# Shaping a minibinder against a BrnT family toxin

A glutamate on an exposed strand stands out in this site on a bacterial BrnT family toxin: it offers a binder both a backbone to pair with and a negative charge to complement. The variants below tested a 63-residue minibinder against this surface. Every structure and outcome was predicted by a model, and none has been verified experimentally.

Target sequence: MKFEYDPDKSAANREKHGIDFDEAQALWDDPYLIEALANVTDEPRFLAVGMIGARHWTAVYTYRSDRVRIISVRRARKQEIDHYEGD

Starting binder sequence: QFGPRYRIYIEKKDGVIKVIKKDENGKKIGEYEYDENTGDESSEFKSVVDFAEYVLSEIEKLQ

Modelled complex:
Amino acid sequence: MKFEYDPDKSAANREKHGIDFDEAQALWDDPYLIEALANVTDEPRFLAVGMIGARHWTAVYTYRSDRVRIISVRRARKQEIDHYEGD
Amino acid sequence: QFGPRYRIYIEKKDGVIKVIKKDENGKKIGEYEYDENTGDESSEFKSVVDFAEYVLSEIEKLQ
């Protein structure tokens, strides 16, 4: 899995949500990761819910060629956790 | 080592939300539809449609 991102957005994400996009890459190591593809525009967006350690995180991203471009990452909300755990 | 447990593919057109659920091997394991204009649902899995609407809302916030 290869990643790309805007370094300024990664730093801002850490300030706002407590995680940067280097740390967030571990989310894709979760074998139970749930991905949702929203194909409602010319550029499809993905939302993933998963765990890093004991915490649940939600990432929004897209693909650029074979690379994942991370857009934002935050703590997962209850509804997202419920779907991840199999509500 | 493992792929996602499952993926959902969400399409919205003309007020109709369509959701396809695929397993980790890409096999379709569910298909759901919701019409926002009439409130009609074609699926017994309402929670998947609710989650799909939630996902669309979250992604739109980043546009």

That glutamate, target E35, formed a salt bridge with binder R7, while binder I8 and I10 paired their backbones with target E35, L37 and N39. Alongside this first strand, the binder's helix covered nonpolar target residues, including A36, L47 and V60, and reached a polar patch around R74, R77, Q79 and E80. Each variant was made from the current lead and compared with it, beginning with the starting design.

## 1. E58K+L62Q

The helix edits E58K+L62Q ranked worse than the starting design. Binder E58 had formed salt bridges with target R74 and R77, and binder L62 had rested against target V60. Lysine would bring positive charge toward those arginines, and glutamine a polar group toward the valine. Either could have hurt, but the model could not place this variant reliably.

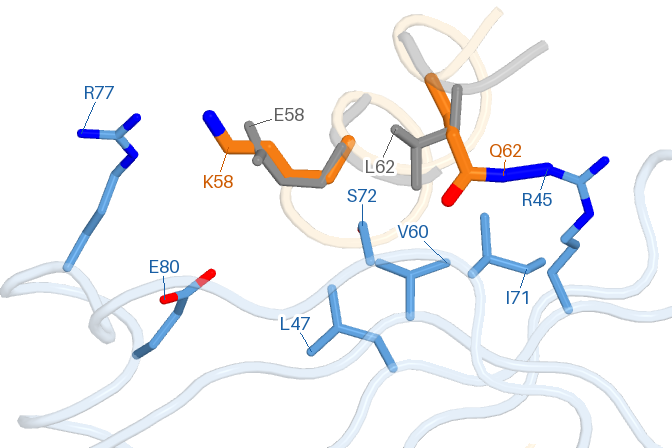
Binder edits E58K+L62Q, with old side chains in gray, new ones in orange, and target residues including L47, V60, R77 and E80 in blue. In every panel, a dashed line is a polar contact in that particular model; the text follows the consensus of the predictions, so the two can differ.

## 2. P4K+I10N

P4K+I10N gave a far poorer predicted binder. In the binder's N-terminal loop, P4 had lain against target E35, while I10, in the first strand, had made backbone hydrogen bonds with target L37 and N39. Asparagine favors strands less than isoleucine does and may have unsettled that pairing. With no dependable pose, and both edits made together, the cause remained open.

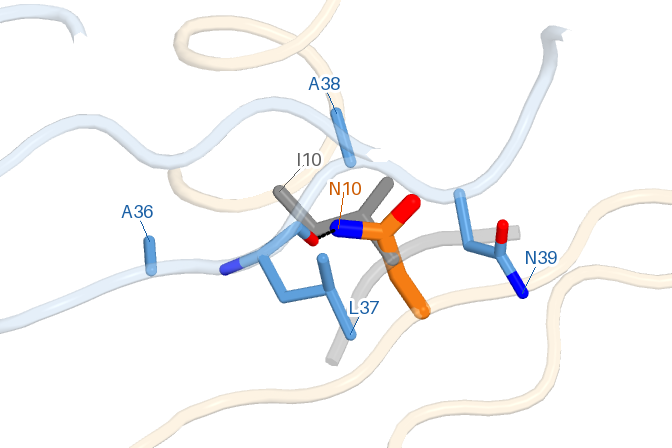
The binder's I10N edit beside target A36, L37, A38 and N39.

## 3. Y9L+E11N

With Y9L+E11N, both in the first strand, the ranking hardly moved, and neither edit was kept. Leucine preserved the tyrosine's contact with target L37, suggesting that this packing did not require an aromatic ring. Binder position 11 only grazed target N39, whether as glutamate or asparagine.

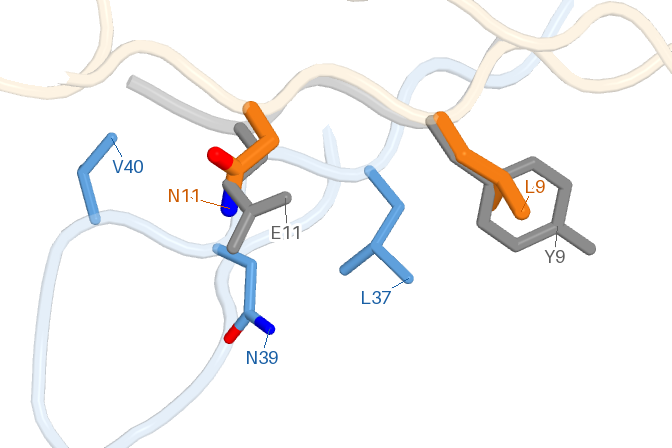
Y9L+E11N on the binder, with target L37, N39 and V40.

## 4. E58M+I59K

The helix variant E58M+I59K was less likely to bind, by the model. Methionine could not replace the glutamate's salt bridges to target R74 and R77, and lysine put a positive charge where binder I59 had touched target R45. Both edits plausibly suited this arginine-rich surface poorly, although the pose was too uncertain to show new contacts.

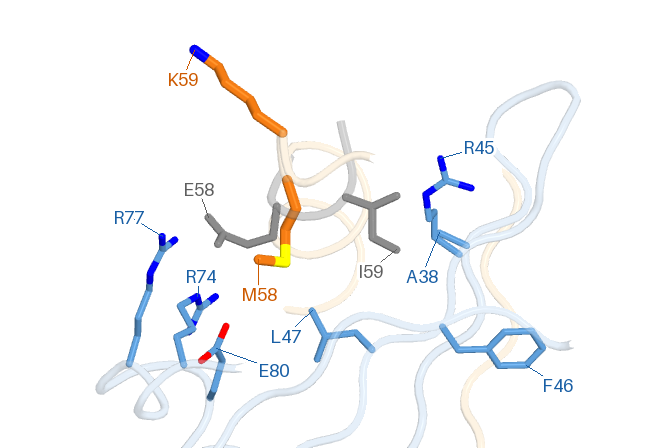
Binder edits E58M+I59K among target residues including R45, L47, R74 and R77.

## 5. Y54M

Y54M, in the helix, ranked about level with the current lead and was not adopted. The tyrosine had hydrogen-bonded to target R74 and E80 and leaned on Q79 and E80; methionine retained only the packing against E80. Meanwhile, binder D50 gained a backbone hydrogen bond to target Q79, and binder E58 no longer sat near the like charge of E80. These shifts may have offset the losses.

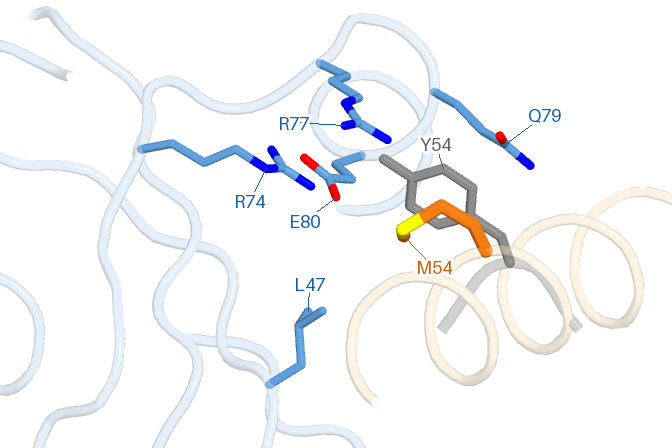
Y54M on the binder, surrounded by target L47, R74, R77, Q79 and E80.

## 6. G3Y+Y54R

G3Y+Y54R left the ranking essentially unchanged, so the starting design remained the current lead. The new loop tyrosine found no lasting partner. Binder R54 hydrogen-bonded to target Q79 and packed against E80, but also approached the positive charge of target R77. Position 54 thus appeared to tolerate quite different long side chains, all of which reached E80.

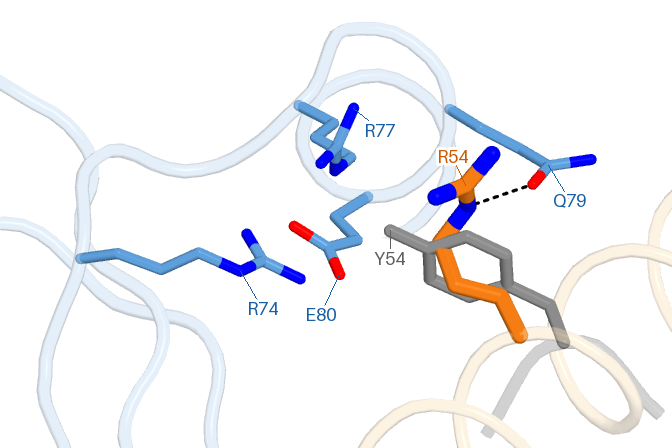
The binder's Y54R edit near target R74, R77, Q79 and E80.

## 7. I8L

The modelled interface improved with I8L, and this first-strand variant became the current lead. Like isoleucine, leucine made backbone hydrogen bonds with target E35 and L37 and sat against A36. Elsewhere, binder F2 lost contact with target P31, and binder V55 with target L47. Leucine branches farther from the backbone and may have fitted more comfortably, but the contacts did not explain the gain.

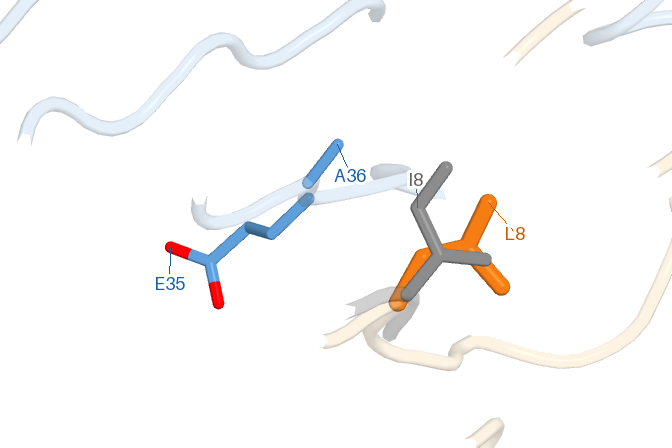
I8L on the binder, next to target E35 and A36.

## 8. I17L+D50S

I17L+D50S ranked better, and both edits were carried forward. Binder position 17, in the second strand, had no stable target contact before or after, and position 50, in the helix, still only brushed target Q79. The visible gains were at binder R5, which hydrogen-bonded to the backbones of target W28 and P31 and packed against L33. The benefit may have been indirect and could not be assigned to either edit.

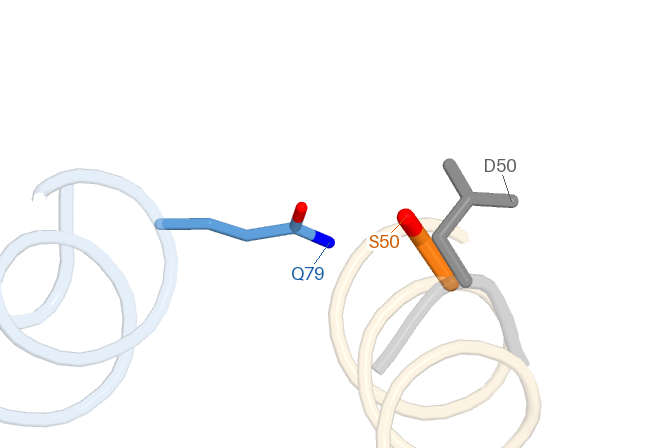
The binder's D50S edit and target Q79.

## 9. Y6V+L62V

Y6V+L62V was a poorer predicted binder than the current lead. Binder Y6 had paired its backbone with target L33 and E35, packed against I34 and hydrogen-bonded to H83. Valine kept only the E35 pairing. In the helix, binder V62 still met target V60 and added contacts with I71 and R45. This pointed toward position 6 as the source of the loss, without isolating it.

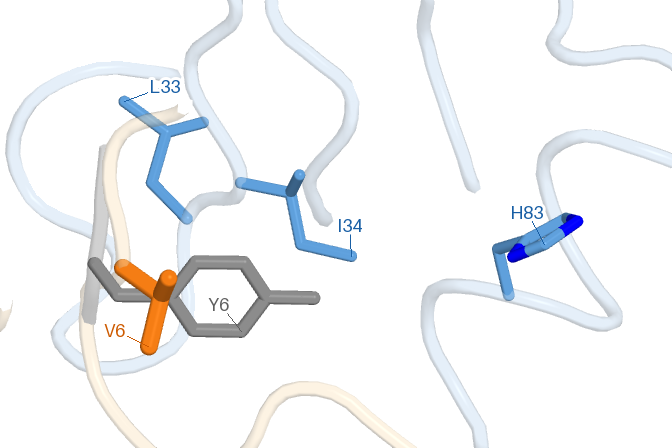
Y6V on the binder, with target L33, I34 and H83.

## 10. E11W+I59L

By the model, E11W+I59L was more likely to bind, and it became the current lead. The strand tryptophan only skimmed target N39, while helix position 59 exchanged packing against target A38 and R45 for L37. The binder's N-terminus also gained contacts: Q1 paired its backbone with target E85, and F2 settled against target H83 and G86. These distant changes may have contributed, though which edit produced them was unclear.

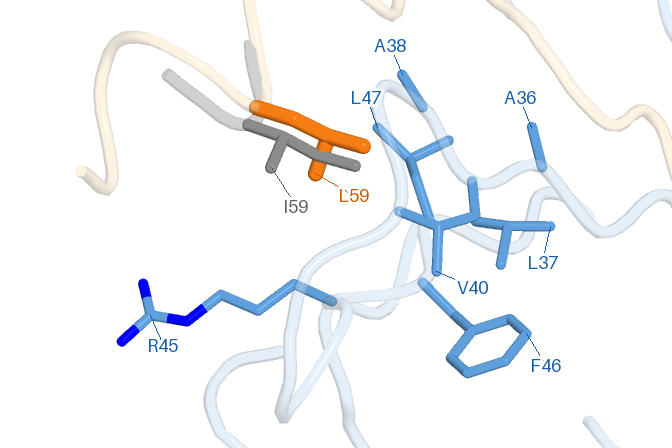
The binder's I59L edit amid target residues including L37, A38, R45 and L47.

## 11. I10V+F51I

The modelled interface deteriorated sharply with I10V+F51I. In the binder's helix, F51 had spanned target V49, E80 and H83, whereas isoleucine reached only H83. In its strand, V10 kept the backbone pairing with target L37 but lost that with N39, along with the packing against A38. Both side chains shrank, so poorer filling of the interface was a reasonable explanation.

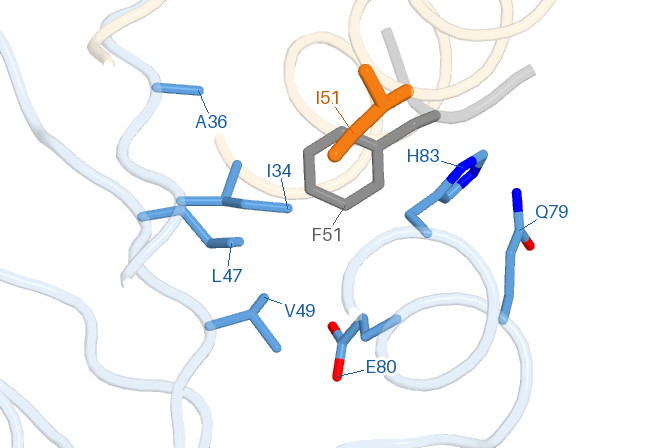
F51I on the binder, with nearby target residues including I34, V49, E80 and H83.

## 12. W11E+V55A

W11E+V55A ranked far worse. Returning binder position 11 to glutamate removed a glancing contact with target N39, and alanine at helix position 55 scarcely reached target A36, where valine had packed. Binder R7 and I10 also lost their packing against target L37 and A38, respectively. A gap over A36 might have loosened the neighboring strand, but losing the tryptophan could also have mattered.

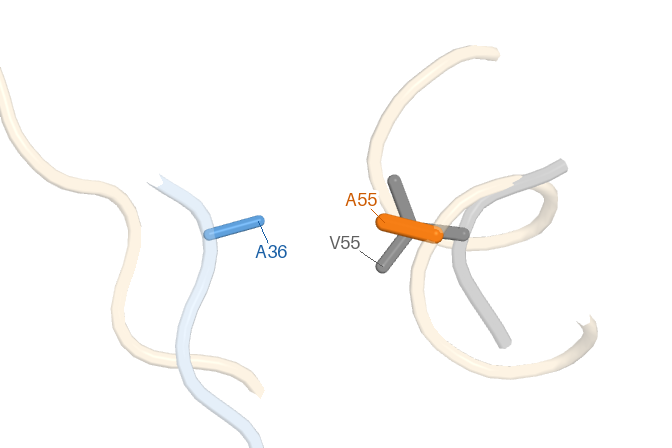
The binder's V55A edit opposite target A36.

## 13. Y6Q+Y9A

The strand edits Y6Q+Y9A produced a much poorer predicted binder. Glutamine preserved the backbone hydrogen bonds to target L33 and E35 but lost the contacts with I34 and H83. Alanine made only faint contact with target L37, which leucine had still covered in variant 3. Backbone pairing was apparently insufficient without side-chain packing around it, though the share of each edit was unknown.

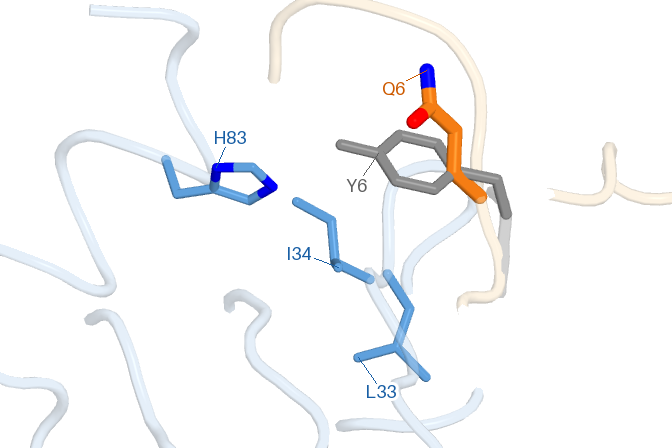
Y6Q on the binder, beside target L33, I34 and H83.

## 14. Y6F+V48P

Y6F+V48P was far less likely to bind, by the model. Phenylalanine still lay against target I34 but lacked the hydroxyl for a hydrogen bond to H83, and the backbone pairing of position 6 with target L33 disappeared. Binder P48 lost the valine's light contact with H83. Because proline can also distort a helix, the decline could not be pinned on the missing hydroxyl alone.

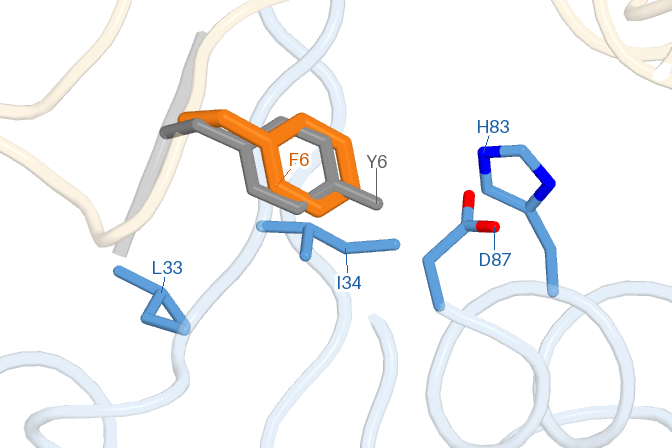
The binder's Y6F edit with target L33, I34, H83 and D87.

## 15. V48I

V48I made no appreciable difference to the ranking and was not retained. The larger side chain on the binder's helix packed against target H83, which valine had only just reached. An added contact, then, did not necessarily make a better predicted binder.

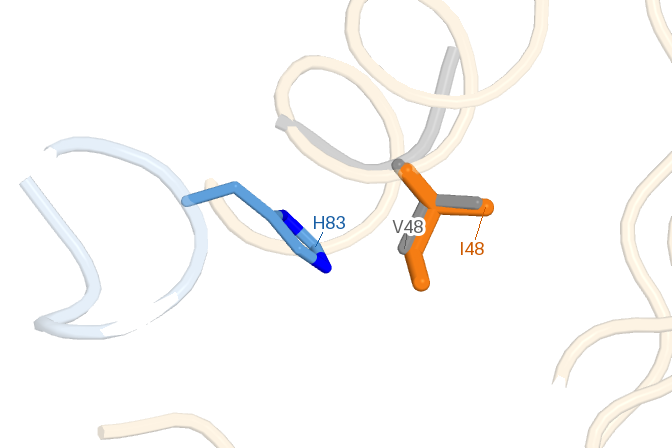
V48I on the binder, alongside target H83.

## 16. R7W

The single strand edit R7W ranked far below the current lead. Arginine had lain across target E35, L37 and F46 while forming a salt bridge with E35. Tryptophan still touched E35 and F46 but lost both the salt bridge and L37, and binder Q1 and F2 lost contacts too. Aromatic bulk seemed a poor substitute for a long, charged side chain.

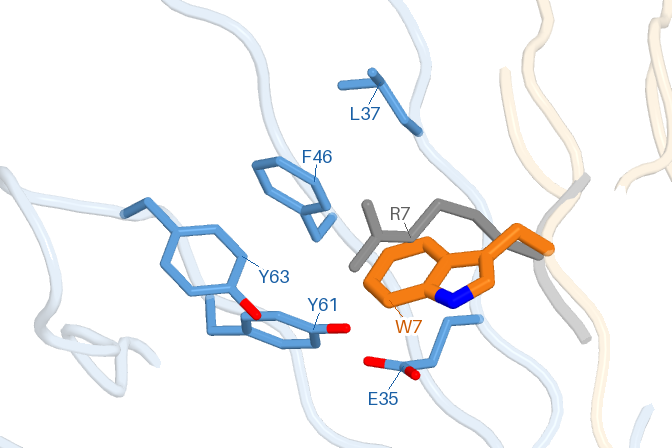
The binder's R7W edit among target E35, L37, F46, Y61 and Y63.

## 17. R7K

With R7K, the modelled interface deteriorated. Lysine kept the positive charge and touched target E35, yet formed no salt bridge and did not pack against L37 or F46. The decline was smaller than with tryptophan, suggesting that charge helped but that arginine's reach and broad guanidinium group mattered as well.

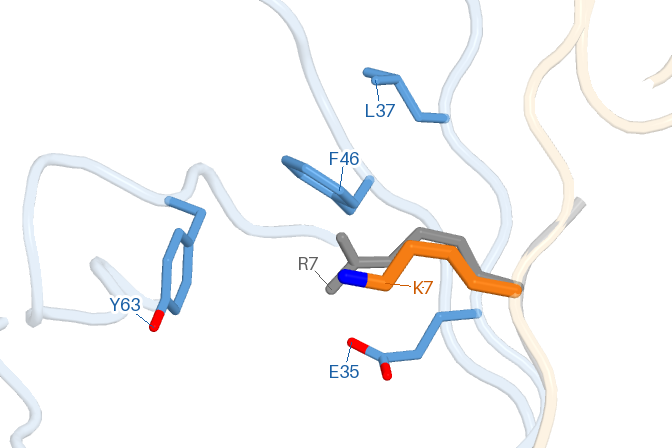
R7K on the binder, near target E35, L37, F46 and Y63.

## 18. Q1M+S50D

Q1M+S50D was a far poorer predicted binder. At the binder's N-terminus, Q1 had touched target Y32 and hydrogen-bonded to the backbones of Y84 and E85; methionine held no lasting contact. In the current lead, helix residue S50 hydrogen-bonded to target Q79, which aspartate merely grazed. The whole pose shifted, perhaps because polar anchors in both the loop and the helix were removed together.

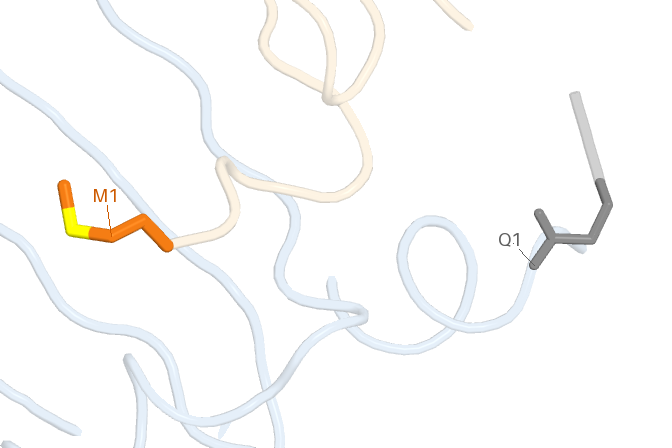
The binder's Q1M edit, with the old binder overlaid on the new pose and no target residue near enough to be drawn.

## What this target wants from a binder

The best design overall was variant 10, which carried I8L+E11W+I17L+D50S+I59L. It ranked far better than the start, and its interface was predicted with confidence.

Final binder sequence: QFGPRYRLYIWKKDGVLKVIKKDENGKKIGEYEYDENTGDESSEFKSVVSFAEYVLSELEKLQ

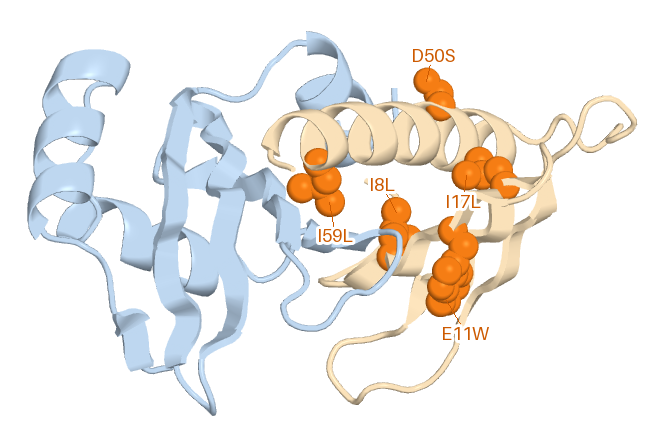
The whole final complex, with the target in pale blue, the binder in pale orange and side chains that differ from the start as orange spheres.

The predictions favor a binder strand, positions 6 to 10, paired with the target backbone from L33 to N39. Single edits give the firmest evidence: arginine at 7, bridging to target E35 and covering L37 and F46, and leucine over isoleucine at 8, against target A36. Paired edits suggest tyrosine at 6 for target I34 and H83, a sizeable hydrophobic side chain at 9 for L37, and isoleucine at 10 for A38.

On the binder's helix, the predictions favor phenylalanine at 51, valine at 55, leucine at 59 and a nonpolar residue at 62, with glutamate at 58 facing target R74 and R77. Neutral hydrogen-bonding side chains at binder positions 1 and 50 appear to secure the edges. All these preferences rest on paired edits, as do binder W11 and L17, which have no clear interface role. Position 54 tolerates methionine or arginine, and 48 accepts isoleucine.

The modelled results argue against shrinking the packed side chains, replacing binder R7, making the helix more positive near the target's arginines, or introducing proline at 48. They also favor keeping the N-terminal loop seated: every poorer variant of the final design lost the contact between binder F2 and target H83, though that may be a symptom rather than a cause.